# Tuning a nanobody against a recombinase domain

The target is a resolvase/invertase-type recombinase catalytic domain-containing protein from Streptomycetaceae: MVYVCEPDAVVAGRRAEVCRTHAAHRTWWVVDTVIEEQPGLPLQERPGWQRVRTALAQGEVGIVITWDPATVAAGLEDFQALQASFRSRGAVLVAATGTPEAPPPRHDTTA

The starting binder is a nanobody: QVQLVESGGGLVQAGGSLRLSCAASRRDVDIILMAWFRQAPGKEREFVAKINWKNGRTTYGDSVKGRFTISRDNAEYLVYLQMDSLKPEDTAVYYCAAEVREYEDGDFYIESYWGQGTQVTVSS

In silico complex, binder last:
Amino acid sequence: MVYVCEPDAVVAGRRAEVCRTHAAHRTWWVVDTVIEEQPGLPLQERPGWQRVRTALAQGEVGIVITWDPATVAAGLEDFQALQASFRSRGAVLVAATGTPEAPPPRHDTTA
Amino acid sequence: QVQLVESGGGLVQAGGSLRLSCAASRRDVDIILMAWFRQAPGKEREFVAKINWKNGRTTYGDSVKGRFTISRDNAEYLVYLQMDSLKPEDTAVYYCAAEVREYEDGDFYIESYWGQGTQVTVSS
Repeated sequence: MVYVCEPDAVVAGRRAEVCRTHAAHRTWWVVDTVIEEQPGLPLQERPGWQRVRTALAQGEVGIVITWDPATVAAGLEDFQALQASFRSRGAVLVAATGTPEAPPPRHDTTA
Repeated sequence: QVQLVESGGGLVQAGGSLRLSCAASRRDVDIILMAWFRQAPGKEREFVAKINWKNGRTTYGDSVKGRFTISRDNAEYLVYLQMDSLKPEDTAVYYCAAEVREYEDGDFYIESYWGQGTQVTVSS
């Protein structure tokens, strides 16, 4: 799942595409893209983020990709705490830019 | 690594039915999700259906809702796609996919695996 939270719809669309390209390079498949409709709200009050939470709780997604840590956190430490929360559920949160990724995936030998 | 092997593809008349199967090569795999995708000539790969491995929750692409059914056999590491009321526009290569947790050094990462595909042809 891709999650984007940008006030400018054109920027939001471009960032969503970059996140999907990151997924494709890792052979991850993206079924759903969430563009946040109320980007000014606190994370837990965002309707788009509530869709992400529901999908996680229902087992509909294992991976959530954001543009950067600032999309869902005030700073890197808060982002890392959110990543730890995802991992405790057996899921992964990654940012396409602006941080070292979660432990790098092992090389996928498609042979 | 996990290998996925699709079977059950073939030629069928419009209005007919077909059942695809996908087998995972390993039985010790922590599968999160299994899915079917399809790709027709000259088109991008399209999501068809997915199933959560543990709870059996399903999601379908709009073009196949009400006609296709995804199911699983946890014990045999199999996933199925029952395709009913087939149409010529359902003609494609159908791919099985899996999202898997891989455990290493007390941690995990998520890997995706794809099958080689099986041809489905629906004649009018």

The site spans target loop residues Thr27 to Val31, the stretches Gln58 to Ile63 and Arg87 to Val92, and Arg106. The nanobody meets it with its framework and three binding loops, CDR1 to CDR3. Numbering is sequential along each chain.

All structures and outcomes here are computed, not measured. Each step mutates the running best, initially the starting binder, and mutations carry forward only where stated.

## Step 1

CDR3 takes phenylalanine 108 to tryptophan, glutamate 111 to glutamine and serine 112 to glycine. Phe108 lies against target Arg87 and Gly90 to Val92, Glu111 grazes target Arg106, and Ser112 touches target Trp28.

At a glance, predicted binding suffers badly. No reliable complex emerges to show which mutation is responsible.

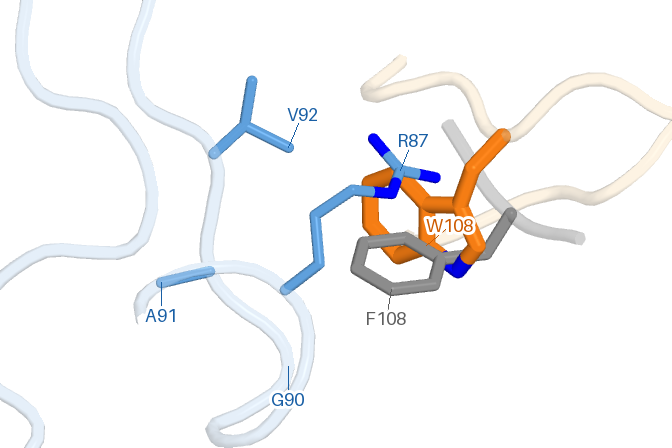
Phenylalanine 108 to tryptophan, overlaid on the earlier pose, with the old side chain gray, the new orange, and target Arg87 and Val92 blue. In every panel, a dashed line is a polar contact in that particular model; the discussion ignores those that don't recur across predictions.

## Step 2

The mutations are isoleucine 32 to serine, arginine 57 to serine and isoleucine 110 to glutamate. Ile32 (CDR1) brushes target Gly62, Arg57 (CDR2) engages target Gln58 and Glu60, and Ile110 (CDR3) nestles against target Gly62, Ile63 and Val92.

Binding is expected to fall sharply, with no dependable pose. Placing a charge against hydrophobic side chains is one plausible cost.

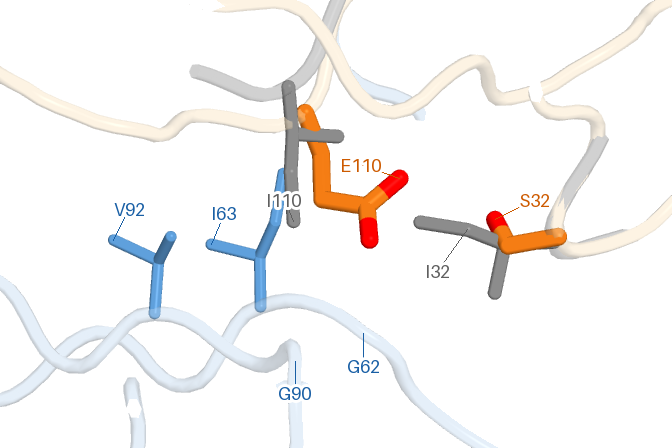
Isoleucine 110 to glutamate and isoleucine 32 to serine, overlaid on the earlier pose near target Gly62 and Ile63.

## Step 3

Arginine 57 to serine now joins tyrosine 109 to threonine and isoleucine 110 to proline. Tyr109 (CDR3) touches target Arg106, while Ile110's backbone hydrogen-bonds to target Trp28.

In the predictions, this binder greatly underperforms the running best and cannot be placed reliably. Proline lacks an amide hydrogen and may disrupt that backbone pairing.

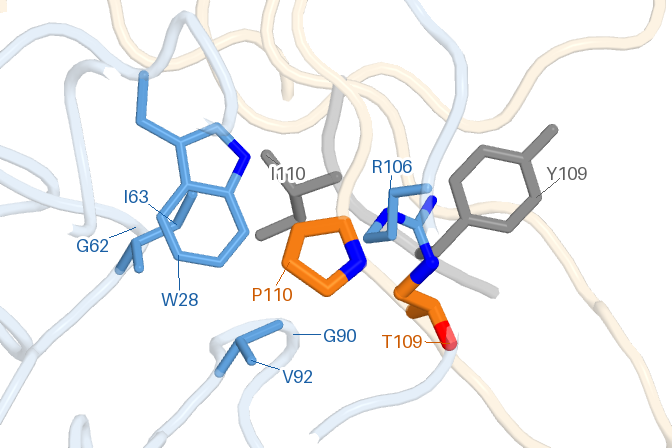
Isoleucine 110 to proline and tyrosine 109 to threonine, near target Trp28 and Arg106.

## Step 4

This step combines leucine 33 to phenylalanine, lysine 54 to serine and tyrosine 109 to proline. Leu33 (CDR1) rests on target Trp29, Lys54 (CDR2) has no lasting contact, and Tyr109 meets target Arg106.

One would expect much weaker binding. The pose is uncertain, perhaps because proline distorts CDR3.

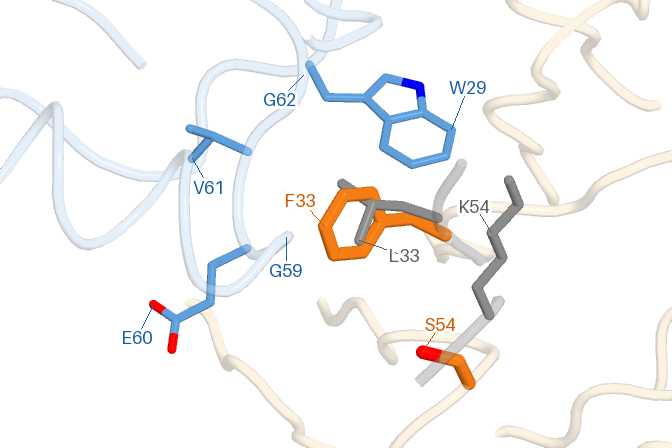
Leucine 33 to phenylalanine and lysine 54 to serine, with target Trp29 and Glu60.

## Step 5

Leucine 33 to phenylalanine and tyrosine 109 to proline recur as a pair, replacing residues that touch target Trp29 and Arg106.

The pair seems very harmful to modelled binding, again leaving no trustworthy pose. The loss in step 4 therefore does not require binder Ser54.

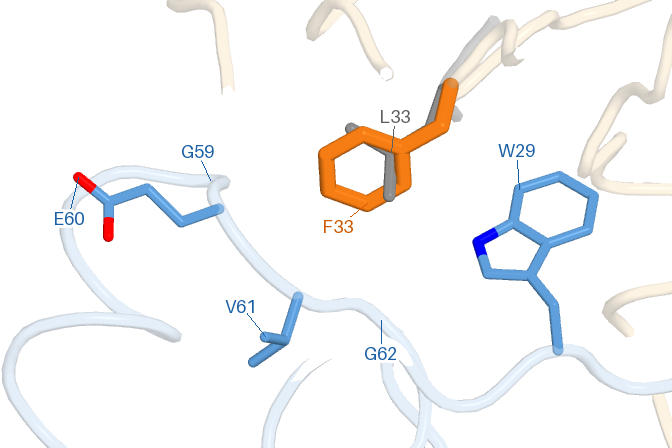
Leucine 33 to phenylalanine, near target Trp29 and Val61.

## Step 6

CDR3 receives glutamate 104 to tyrosine and isoleucine 110 to tyrosine. Glu104 touches target Arg106, and Ile110 covers target Ile63 and Val92.

With both in place, binding is expected to drop steeply. No clear pose results; a ring may be too bulky at position 110.

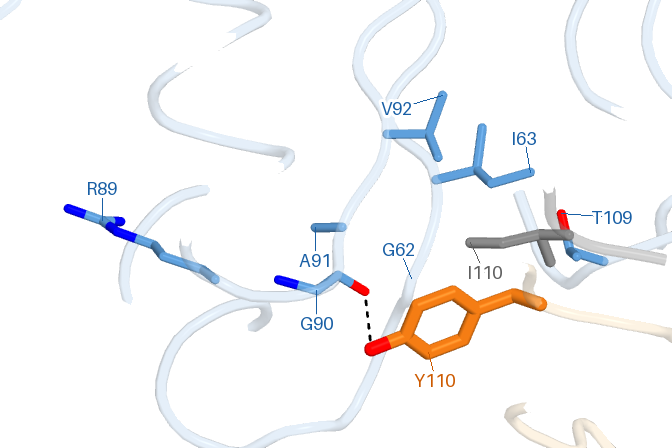
Isoleucine 110 to tyrosine, near target Ile63 and Val92.

## Step 7

Leucine 33 to phenylalanine accompanies phenylalanine 108 to tryptophan and serine 112 to glycine. The old residues touch target Trp29, the target's Arg87 patch and target Trp28, respectively.

This binder is predicted to outperform the running best, and all three mutations carry forward.

Phe33 keeps target Trp29 and also reaches Gly59, Glu60 and Val61, while Trp108 retains its predecessor's contacts. The Gly112 backbone and neighboring Glu111 now hydrogen-bond to target Thr27, although binder Asn52, Glu99 and Arg101 lose some packing. Fuller aromatic coverage and a more adaptable backbone may both help, but neither is isolated.

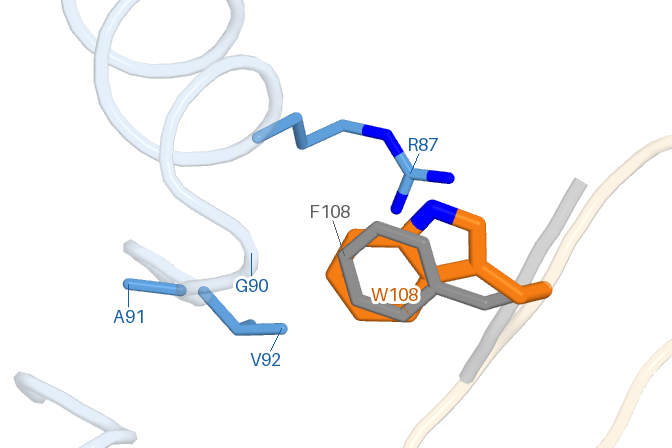
Phenylalanine 108 to tryptophan, near target Arg87 and Val92.

## Step 8

Next come lysine 54 to aspartate, tyrosine 109 to phenylalanine and glutamate 111 to glutamine. Lys54 has no regular partner, Tyr109 touches target Arg106, and Glu111 bonds to target Thr27.

One would expect this variant to bind far more weakly. Without a credible pose, the cause is unclear.

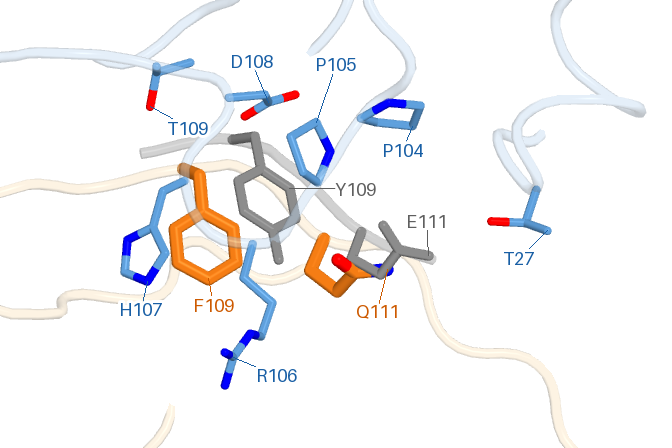
Glutamate 111 to glutamine and tyrosine 109 to phenylalanine, near target Thr27 and Arg106.

## Step 9

The mutations are phenylalanine 33 to leucine and, in CDR3, alanine 98 to aspartate and glutamate 104 to aspartate. Phe33 covers target Trp29, which Ala98 grazes, and Glu104 forms a salt bridge with target Arg106.

A quick look suggests a large loss of predicted binding, with the pose unresolved. Removing a ring and adding charge beside target Trp29 may be costly.

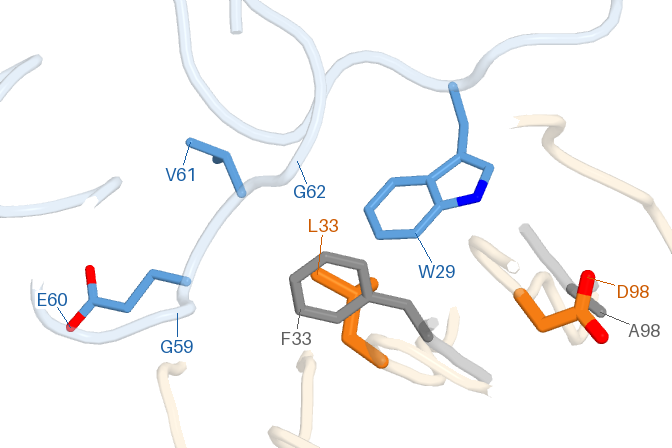
Phenylalanine 33 to leucine and alanine 98 to aspartate, near target Trp29.

## Step 10

Tyrosine 109 to phenylalanine and glutamate 111 to glutamine return by themselves, at the contacts with target Arg106 and Thr27.

Binding is expected to decrease greatly, and placement is again unreliable. These conservative swaps suffice for a loss without binder Asp54.

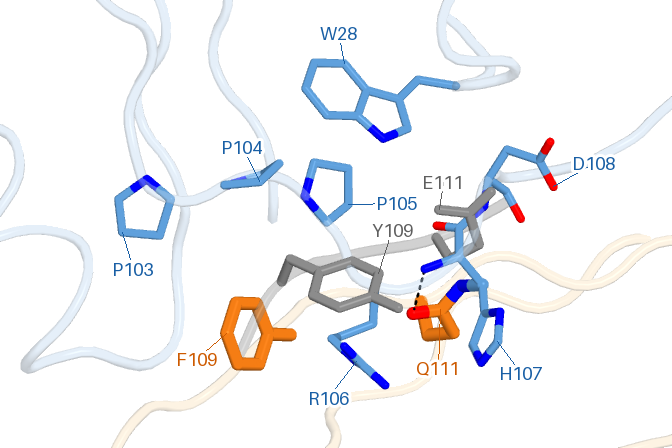
Glutamate 111 to glutamine and tyrosine 109 to phenylalanine, near target Trp28 and Arg106.

## Step 11

Arginine 57 to histidine joins tyrosine 109 to phenylalanine and glutamate 111 to glutamine. Arg57 hydrogen-bonds to the backbone of target Gln58 and pairs with target Glu60's charge.

Assessed computationally, this binder outperforms the running best, so all three are kept.

His57 lies against target Gln58 and Glu60 without either polar bond. Phe109 shifts to target Pro104, and Gln111 preserves the bond to target Thr27. Comparison with step 10 credits histidine for the turnaround in this background, though the contacts do not explain why.

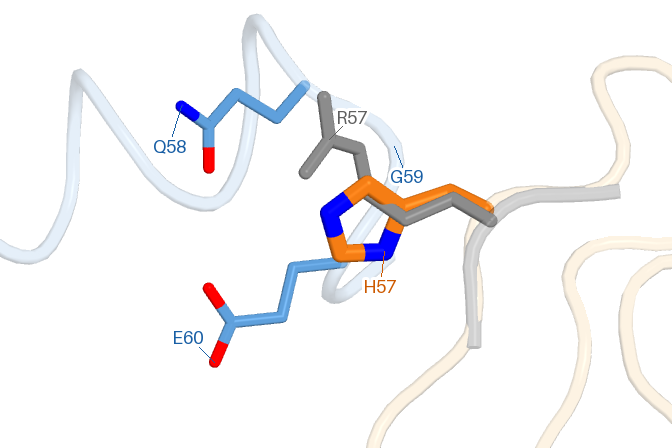
Arginine 57 to histidine, near target Gln58 and Glu60.

## Step 12

Valine 29 to serine in CDR1 is paired with lysine 54 to aspartate in CDR2. Neither old residue consistently touches the target.

One would expect tighter binding, and this variant becomes the running best.

Neither new residue makes a lasting contact either, so the effect is presumably indirect, perhaps through loop shape or overall charge.

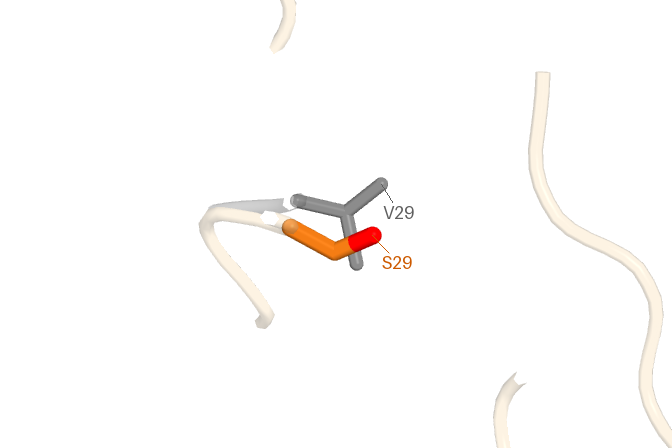
Valine 29 to serine, with no target residue close enough to draw.

## Step 13

This step tries phenylalanine 33 to tyrosine, lysine 50 to isoleucine and isoleucine 110 to leucine. Phe33 and Lys50 (CDR2) both touch target Trp29, Lys50 hydrogen-bonds to target Glu60's backbone, and Ile110 meets target Ile63 and Val92.

These mutations seem to hurt modelled binding severely, leaving no convincing pose. Isoleucine cannot supply lysine's side-chain hydrogen bond, which may contribute.

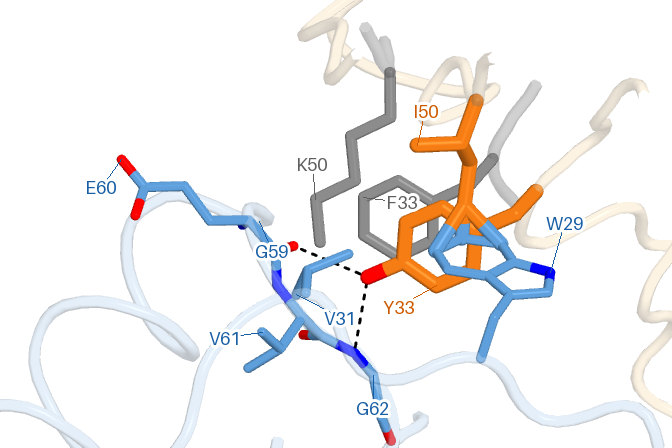
Phenylalanine 33 to tyrosine and lysine 50 to isoleucine, near target Trp29 and Glu60.

## Step 14

Phenylalanine 33 to isoleucine comes with asparagine 52 to aspartate and glutamate 99 to aspartate. Phe33 and Glu99 (CDR3) contact target Trp29, and Asn52 (CDR2) hydrogen-bonds to target Gly59's backbone.

Binding is expected to fall far below the running best. The pose is doubtful, but smaller side chains may uncover target Trp29, and aspartate lacks asparagine's hydrogen-bond donor.

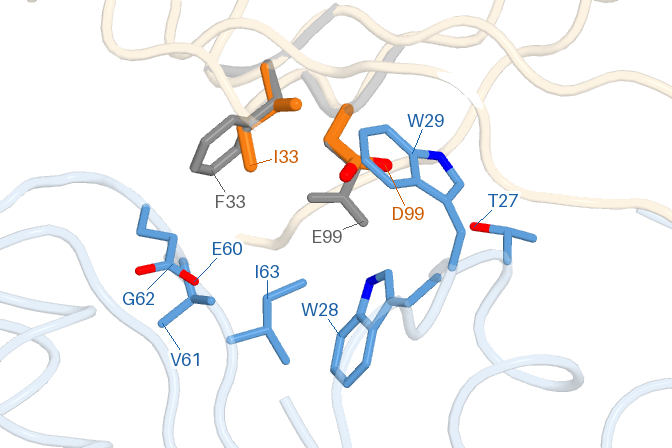
Phenylalanine 33 to isoleucine and glutamate 99 to aspartate, overlaid on the earlier pose near target Trp29.

## Step 15

Phenylalanine 33 to arginine and glutamate 99 to serine alter two neighbors of target Trp29.

The modelled binder falls well short of the running best and has no settled pose. A charged residue and a very short one probably enclose the target's indole ring poorly.

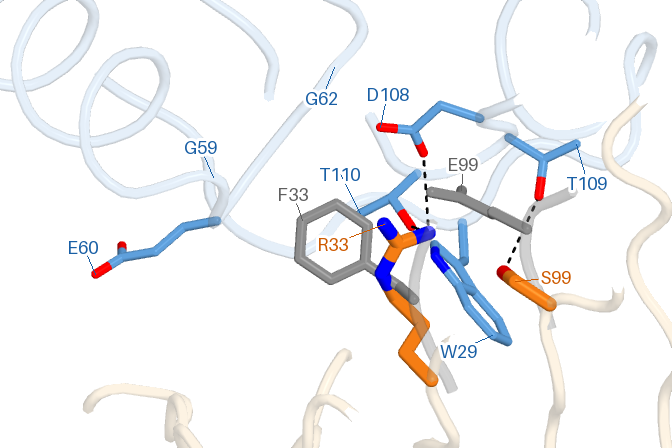
Phenylalanine 33 to arginine and glutamate 99 to serine, near target Trp29 and Glu60.

## Step 16

The mutations are phenylalanine 33 to leucine, glutamate 99 to methionine and aspartate 107 to asparagine. The first two positions touch target Trp29, while Asp107 (CDR3) forms a salt bridge with target Arg87.

One would expect a far weaker hold on the target.

The binder adopts a different pose: Leu33 touches target Ala91, Met99 touches target Trp28 and Ile63, and Asn107 has no stable partner. The original contacts may together help set the orientation.

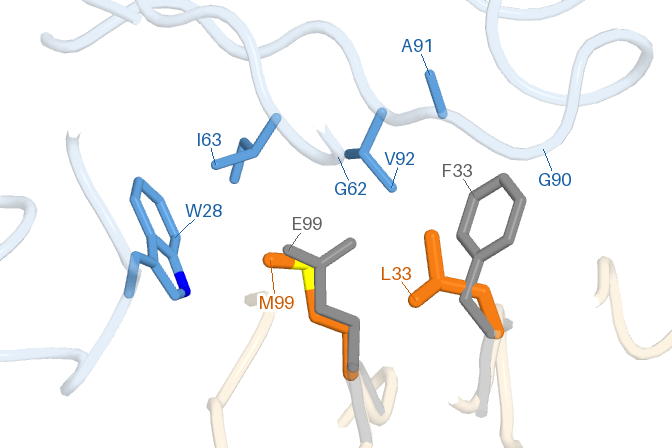
Phenylalanine 33 to leucine and glutamate 99 to methionine, with the old binder overlaid on the new pose near target Trp28 and Ala91.

## Step 17

Lysine 50 to histidine and asparagine 52 to serine accompany isoleucine 110 to valine. Lys50 and Asn52 bond to the target backbone at Glu60 and Gly59, and Ile110 rests against target Ile63 and Val92.

Predicted binding appears much worse, with no secure placement. The shorter side chains may fail to reach their partners.

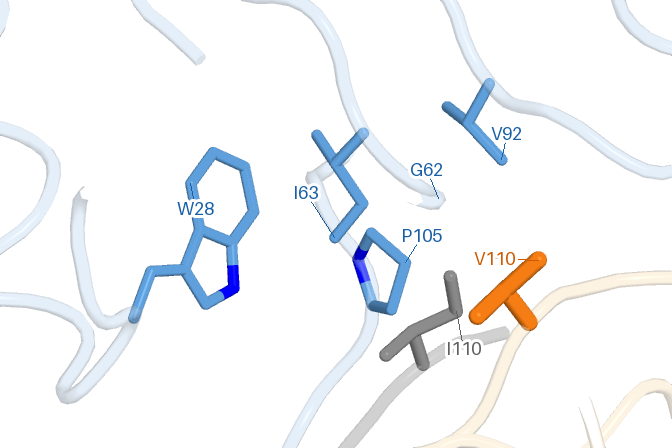
Isoleucine 110 to valine, near target Ile63 and Val92.

## Step 18

This step combines alanine 35 to leucine, asparagine 55 to serine and isoleucine 110 to leucine. Ala35 (CDR1) touches target Trp29, Asn55 (CDR2) bonds to target Gln58's backbone, and Ile110 contacts target Ile63 and Val92.

Binding is expected to decline sharply, and the pose is undetermined. Crowding of target Trp29, a lost hydrogen bond or altered branching at position 110 could each contribute.

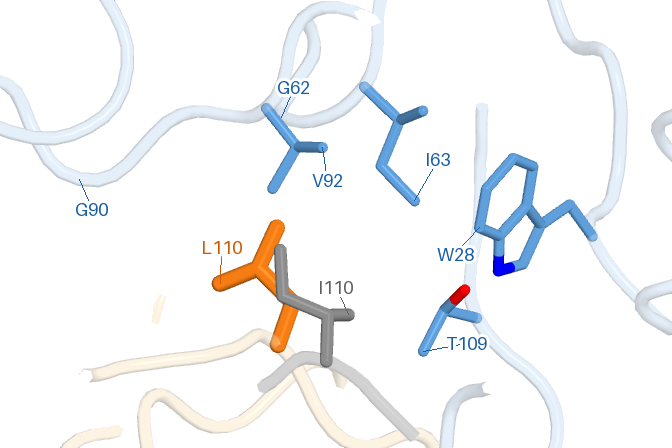
Isoleucine 110 to leucine, near target Trp28, Ile63 and Val92.

## The resulting design

The overall best comes from step 12 and is predicted to bind far better than the start. It carries Ser29, Phe33, Asp54, His57, Trp108, Phe109, Gln111 and Gly112.

Its sequence is: QVQLVESGGGLVQAGGSLRLSCAASRRDSDIIFMAWFRQAPGKEREFVAKINWDNGHTTYGDSVKGRFTISRDNAEYLVYLQMDSLKPEDTAVYYCAAEVREYEDGDWFIQGYWGQGTQVTVSS

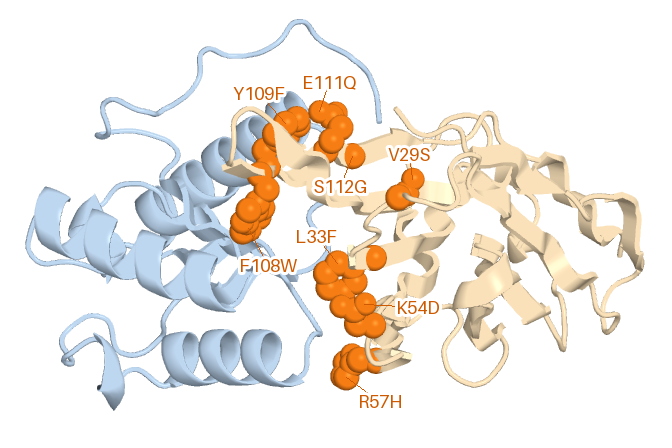
The final complex, with the target pale blue, the binder pale orange and the mutated side chains as orange spheres.

## What this target wants

The predictions favor enclosing target Trp29 with binder Phe33, Phe37 and Trp114, small Ala35 and Ala97, and the long side chains of Lys50 and Glu99. In CDR2, they favor hydrogen-bond donors at 50, 52 and 55 facing the target backbone from Gln58 to Glu60, with histidine at 57.

In CDR3, they favor Asp107 and an aromatic at 108 against target Arg87, isoleucine at 110 against target Ile63 and Val92, and hydrogen bonds from 111 and 112 to target Thr27.

They disfavor proline at 109 or 110, replacing Ile110, removing the ring at 33, shortening the CDR2 donors, and pairing Phe109 with Gln111 while Arg57 remains. Because the mutations come in groups, these preferences are inferences that depend on the surrounding sequence.